Researcher: The target is a DUF3284 domain-containing protein from Streptococcus: MKISKIGQVPIERLFATIRQSLKDDFQQNTGSILQDQDIIQGLTYTKTFGDKGQHSVKVTVEEFTAPYCYAVCFHSNRGKEHVRYQLEDLGNDQTNIEYSYEMEAGDIFVKGNQFLMEKIFSKSIKRQTNAQLEALIRCSVEPVSV

The starting design is a 75-residue minibinder: SELDEQIERAAAHFAALHKKLREKGFTEAEIREIMDRFLESRKVALMRQLGYSDARARRVTAEIRRRYLEKVAAQ

The two are predicted to dock like this:
Amino acid sequence: MKISKIGQVPIERLFATIRQSLKDDFQQNTGSILQDQDIIQGLTYTKTFGDKGQHSVKVTVEEFTAPYCYAVCFHSNRGKEHVRYQLEDLGNDQTNIEYSYEMEAGDIFVKGNQFLMEKIFSKSIKRQTNAQLEALIRCSVEPVSV
Amino acid sequence: SELDEQIERAAAHFAALHKKLREKGFTEAEIREIMDRFLESRKVALMRQLGYSDARARRVTAEIRRRYLEKVAAQ
Repeated sequence: MKISKIGQVPIERLFATIRQSLKDDFQQNTGSILQDQDIIQGLTYTKTFGDKGQHSVKVTVEEFTAPYCYAVCFHSNRGKEHVRYQLEDLGNDQTNIEYSYEMEAGDIFVKGNQFLMEKIFSKSIKRQTNAQLEALIRCSVEPVSV
Repeated sequence: SELDEQIERAAAHFAALHKKLREKGFTEAEIREIMDRFLESRKVALMRQLGYSDARARRVTAEIRRRYLEKVAAQ
């Protein structure tokens, strides 16, 4: 699944928001502060979710090429979820952000359910993804004083 | 509502799958175990892909299961 959106924001500011989101998530899940120089391919940590922290995924950074690309993998007993943010500088303080999501299913139950998610729930998934991209763009925007 | 239609379509899908597994000779106990694994995968997918809270994912999954079983019982 791929969704693109144009933000009225310079590419460096949008990518800085993505970087900060990764740093915040790392700190929330590990208790440690992630430094910019530590954000490299192969960086790995465990993220928990669910009301009792009963679910977990192993997060692995697959690519971090500022200001263009952040690719990450979430690995669990369900398989692998590959997420990619690809940024393109459009000039005139505009940036295209392309979000990609691919599920590499770990078993037939996950594979069958992913088919249902894409067939029955696709509209809701797209709406949620667009809302996330809008939030990233909104967090990156600063007033320009002249 | 859009969610109600999604629940109904998902329940119909699971009921059709249940019928196909019966036709292939699976026992009701075997089918129940298979369906419980599909429904758990669905619950987690709702949380991961739609951002549902654990509670909301459980409620939606429980309603899918309830309607699916009603459809099977009506066969």

Where do they meet?

Modeller: Binder helices 1 and 2 cover a largely hydrophobic helical surface, including target F109, L116, M117, I120 and F121. Helix 2 also reaches target R78 and E81, while helix 3 meets the loop around target D51. These structures and all effects on binding are computed predictions, not measurements.

Researcher: Is the F14L variant a stronger or weaker binder than the start?

Modeller: Far weaker, by prediction. F14 in binder helix 1 rests against target L116, and with leucine no reliable pose emerges. The smaller side chain may leave that spot underfilled. The start remains the working design.

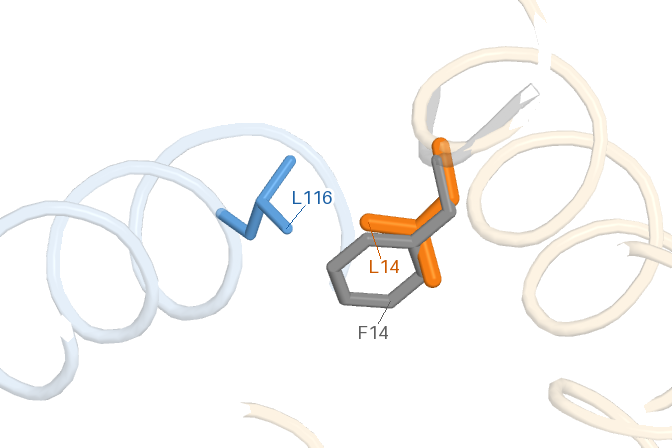
F14L overlaid on the earlier pose beside target L116, with the old side chain gray, the new orange and target residues blue. In every panel, a dashed line is a polar contact in that particular model; the text counts only contacts that most of the models share.

Researcher: If the working design acquires Q6W+R42K, which way does binding move?

Modeller: Sharply downward in the prediction, with no dependable pose. Binder Q6 normally hydrogen-bonds to target S124, and binder R42 to target N113. Tryptophan may crowd its site or lysine may fall short, but the effects cannot be separated.

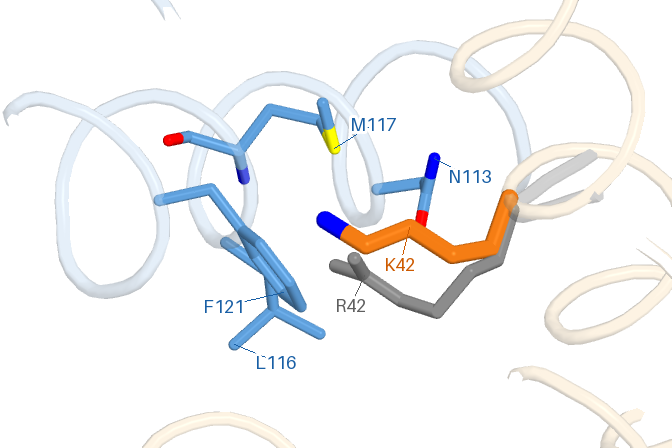
R42K overlaid on the earlier pose, with target N113, L116, M117 and F121.

Researcher: Is binding worse or better with Q6L+S41E?

Modeller: Far worse, as modelled, and the binder's placement is uncertain. Leucine cannot keep the hydrogen bond to target S124, while glutamate adds length and charge where binder S41 touches target V110. Either could be responsible.

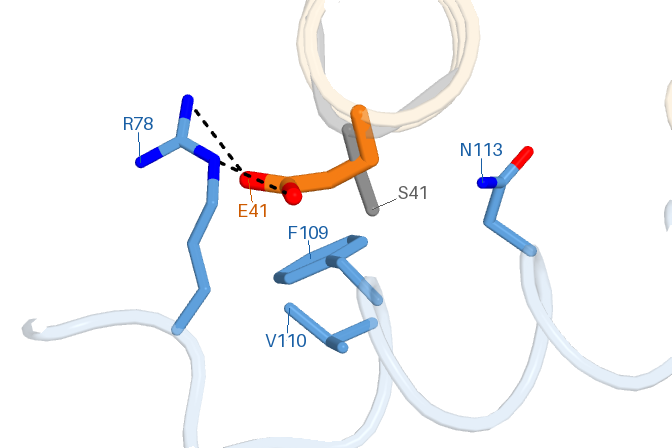
S41E with target R78, F109, V110 and N113.

Researcher: Does R48M+Q49L reduce the binder's hold?

Modeller: Yes, the predicted hold drops greatly, leaving no convincing pose. In helix 2, binder R48 forms a salt bridge with target E81, and binder Q49 lies against target Y101 and M117. Two nonpolar replacements may remove polarity this patch needs.

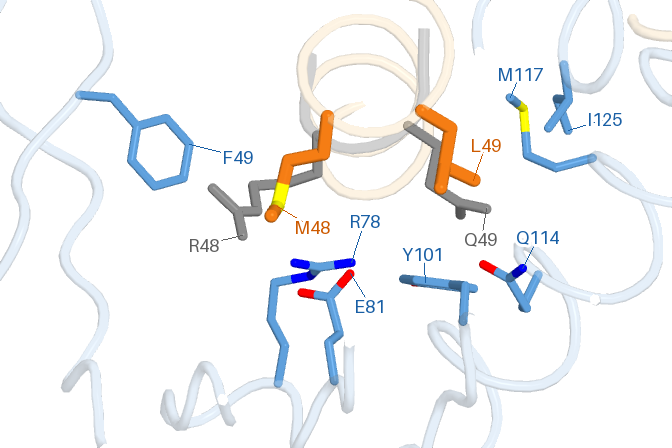
R48M+Q49L with target F49, E81, Y101 and M117.

Researcher: Does S41D+D54Y make a stronger binder or a weaker one?

Modeller: A much stronger one, by prediction. Binder D41 keeps serine's contact with target V110, adding a salt bridge to target R78 and a hydrogen bond to N113. Binder Y54 removes a like-charge pairing with target D51 but loses two hydrogen bonds, and binder R58 loses its bridge to D51. The new bridge plausibly helps, though neither edit is isolated. Both enter the working design.

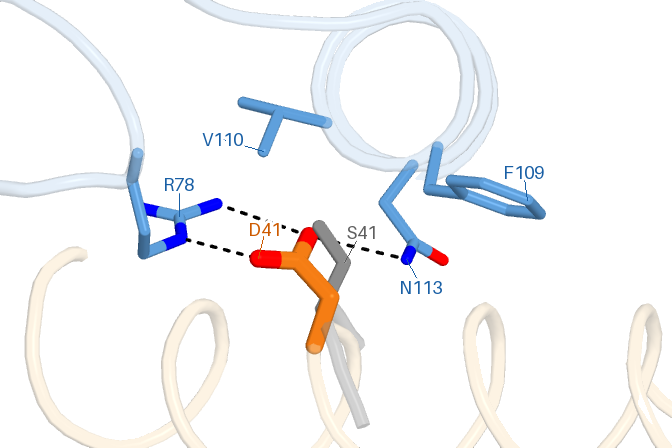
S41D with target R78, V110 and N113.

Researcher: Where would R42M move binding?

Modeller: Far upward, the prediction says. Binder R42 hydrogen-bonds to target N113 and touches L116 and M117, whereas methionine simply nestles against N113 and L116. Binder Q49 now reaches target I125, and binder L50 reaches target F121. An uncharged, flexible side chain may let helix 2 settle better on this hydrophobic surface. R42M is carried forward.

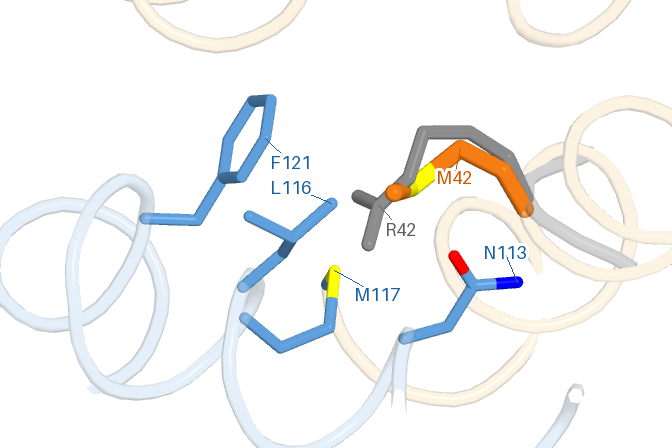
R42M with target N113, L116, M117 and F121.

Researcher: Is binding worse or better with Q49R?

Modeller: Neither; it is predicted to be about unchanged. Arginine loses glutamine's hydrogen bond to target Q114 but still touches target Y101, M117 and I125, so that bond looks dispensable. The working design keeps glutamine.

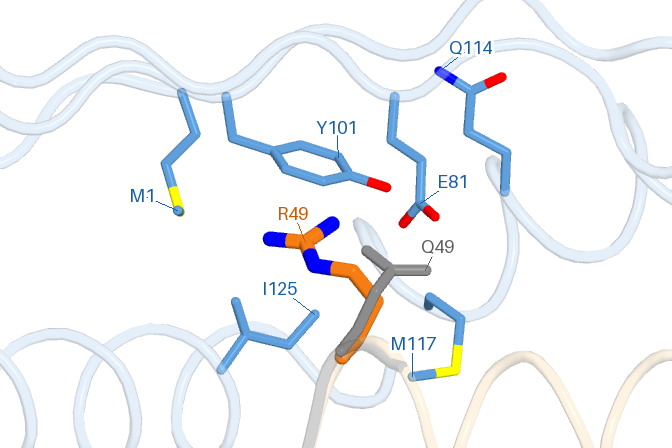
Q49R with target Y101, Q114, M117 and I125.

Researcher: Does F14W loosen the hold?

Modeller: No, the modelled hold is similar, and the edit is not kept. Tryptophan covers target L116 as phenylalanine does. Given the leucine result, this position seems to prefer a large aromatic ring.

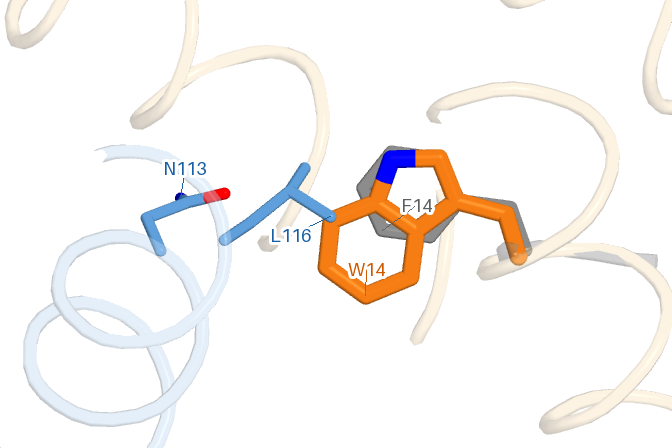
F14W with target N113 and L116.

Researcher: Is the E2R+D41R variant stronger or weaker than the working design?

Modeller: Weaker, by prediction. The salt bridges from binder E2 to target R127 and binder D41 to target R78 both disappear. Binder R2 faces positively charged target K123 and R127. Binder R41 finds a new partner in target D107, which apparently does not compensate.

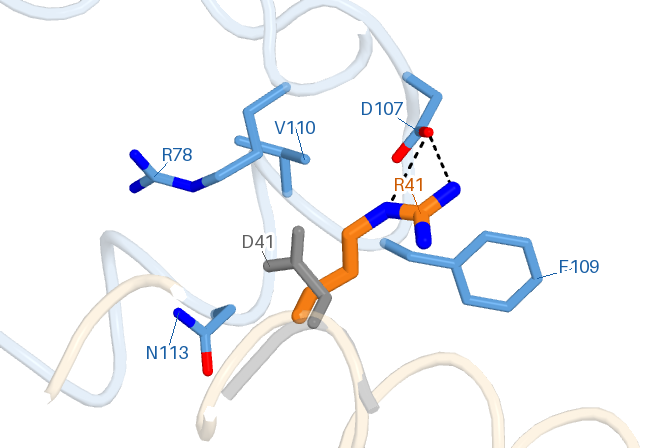
D41R with target R78, D107, F109, V110 and N113.

Researcher: With E2Q+Q49H, which way would binding go?

Modeller: Downward is the expectation. Binder position 2 trades its salt bridge with target R127 for a hydrogen bond. Binder H49 retains glutamine's packing but hydrogen-bonds to target Y101 instead of Q114. The lost charge may matter, although histidine could contribute.

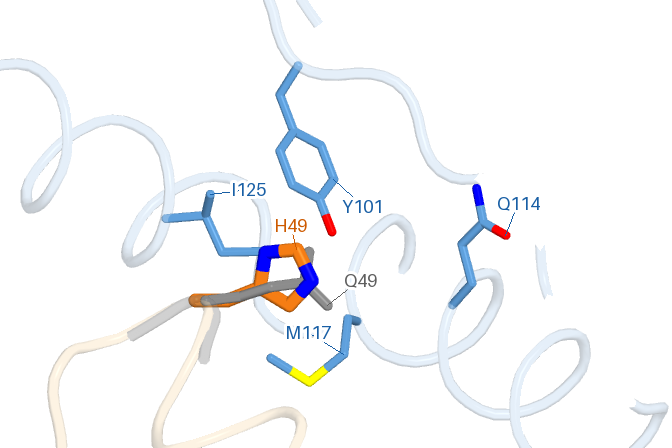
Q49H with target Y101, Q114, M117 and I125.

Researcher: Is binding worse or better with F38V+Y54D?

Modeller: Neither, as computed, so the pair is set aside. Binder V38 preserves phenylalanine's contact with target F109 and its backbone hydrogen bond to N113. Binder D54 regains hydrogen bonds to target D51 and Q54, along with the like-charge pairing. Both edits may be tolerated, or they may cancel.

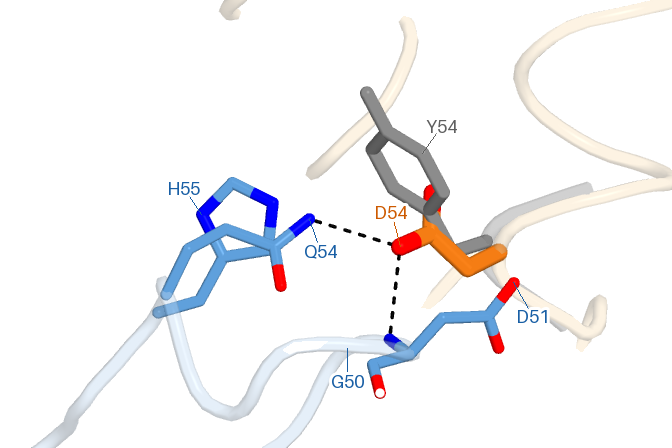
Y54D with target G50, D51, Q54 and H55.

Researcher: Does R9Q+D41S reduce the hold?

Modeller: Yes, the predicted hold is reduced. Binder Q9 still touches target I120 but lacks arginine's hydrogen bond to the backbone of target K119. Binder S41 gives up the bridge to target R78 and the hydrogen bond to N113. That fits a useful role for aspartate, without isolating it.

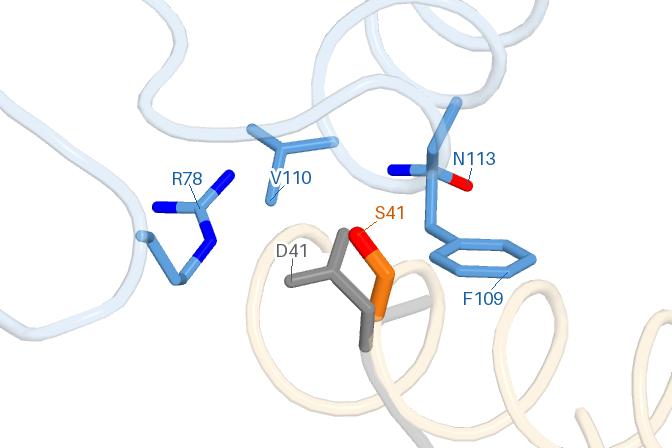
D41S with target R78, V110 and N113.

Researcher: Which describes F38T+Q49M, stronger or weaker?

Modeller: Weaker, as modelled. Binder T38 keeps its backbone hydrogen bond but loses target F109, which both phenylalanine and valine reach. Binder M49 loses target Y101 and I125 and the hydrogen bond to Q114. Poorer packing at either position could explain it.

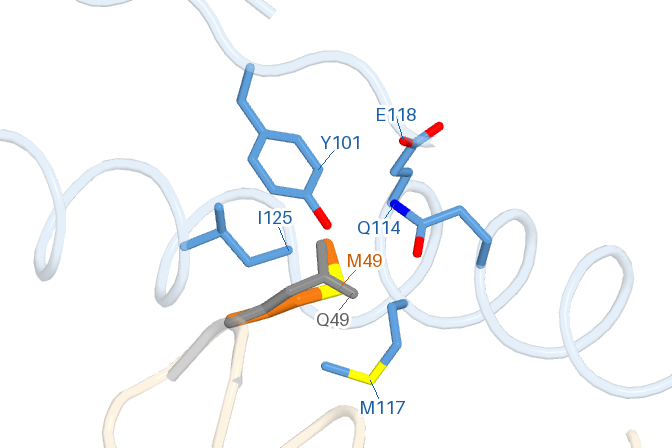
Q49M with target Y101, Q114, M117 and I125.

Researcher: If the working design takes on A10L+I34L, where does binding go?

Modeller: Probably nowhere; the prediction stays flat, and neither edit is retained. Binder A10 only grazes target I120, while leucine reaches L116, I120 and F121. Binder position 34 stays against target F109. Losses elsewhere, including binder R9's hydrogen bond to target K119, may offset the added packing.

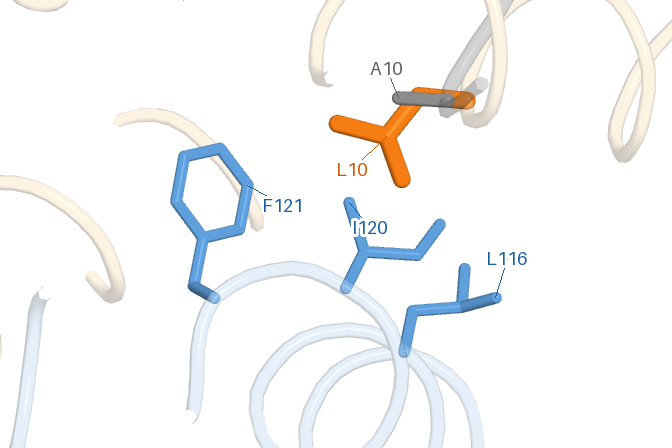
A10L with target L116, I120 and F121.

Researcher: Is binding worse or better with E8D?

Modeller: Neither; predicted binding is much the same. Neither acid makes lasting contact with the target from this helix 1 position, and glutamate stays.

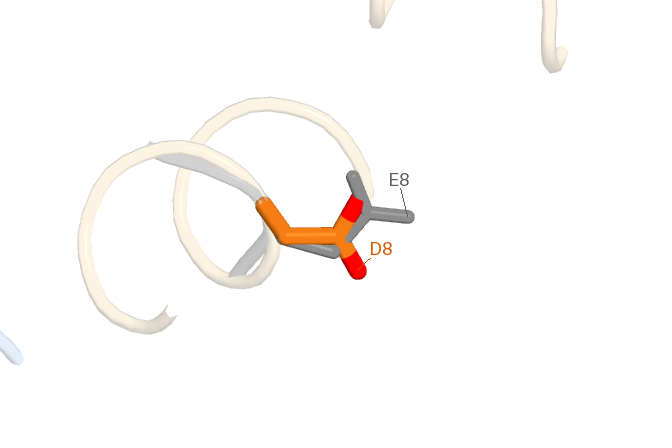
E8D, with no target residue near enough to draw.

Researcher: Does A10V+Y54D weaken the hold?

Modeller: No, the predicted hold becomes firmer. Binder V10 fits against target I120 and F121, where alanine hardly reaches. Binder D54 recovers its hydrogen bonds to the target loop, binder R58 bridges to target D51, and binder K43 hydrogen-bonds to target H55. Since Y54D brings no gain alongside F38V, valine may be the contributor, but that is an inference. Both edits join the working design.

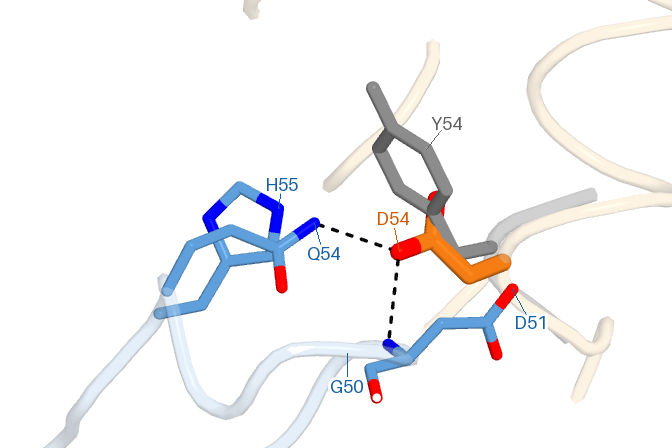
Y54D with target G50, D51, Q54 and H55.

Researcher: Is D41F+R48E a stronger or weaker binder than that?

Modeller: Far weaker, by prediction. Binder F41 still touches target R78 and V110 but lacks aspartate's salt bridge and hydrogen bond. Binder E48 pairs with target R78, yet puts negative charge beside target E81, arginine's former partner. Disrupting both original charge pairs probably outweighs the new one.

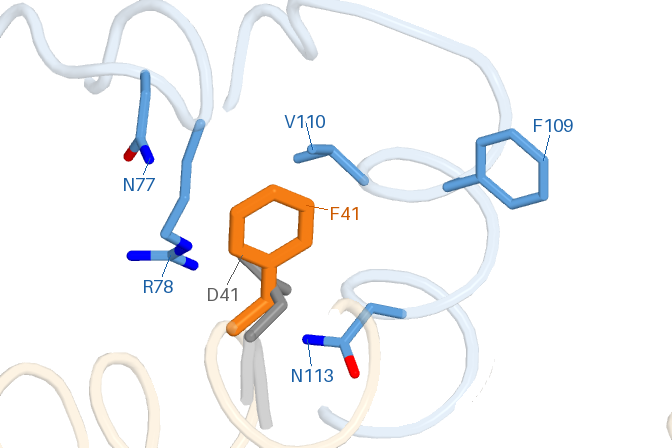
D41F with target R78, F109, V110 and N113.

Researcher: Which design ranks best overall?

Modeller: The one carrying A10V+S41D+R42M, with position 54 back at aspartate. It has a confidently modelled interface and is predicted to bind far better than the start: SELDEQIERVAAHFAALHKKLREKGFTEAEIREIMDRFLEDMKVALMRQLGYSDARARRVTAEIRRRYLEKVAAQ

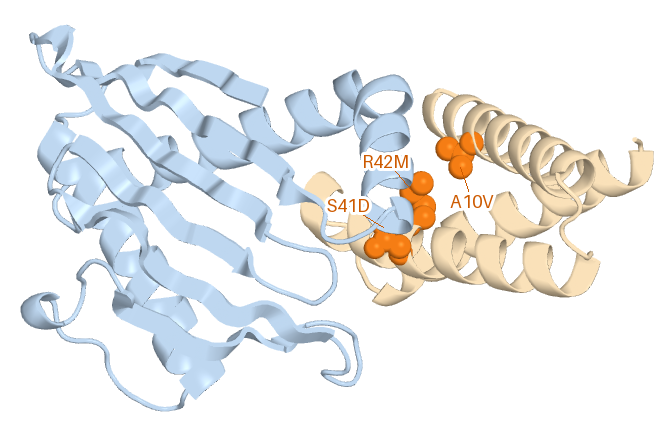
The final complex, with the target pale blue, the binder pale orange and side chains that differ from the start as orange spheres.

Researcher: What does this target want from a binder?

Modeller: The predictions favor a hydrophobic centre bordered by complementary charges. Single edits give the clearest evidence: methionine over arginine at binder position 42, and an aromatic ring over leucine at 14, both against target L116. Paired edits suggest valine at binder position 10 and a nonpolar side chain at 38 to cover target F109.

Around that centre, they favor binder D41 opposite target R78, binder E2 opposite target R127, and binder R48 opposite target E81. Glutamine or arginine suits binder position 49, and glutamine is the safest choice at 6. Avoid reversing or removing those three charges, since every variant that does so has weaker predicted binding, though always alongside a second edit.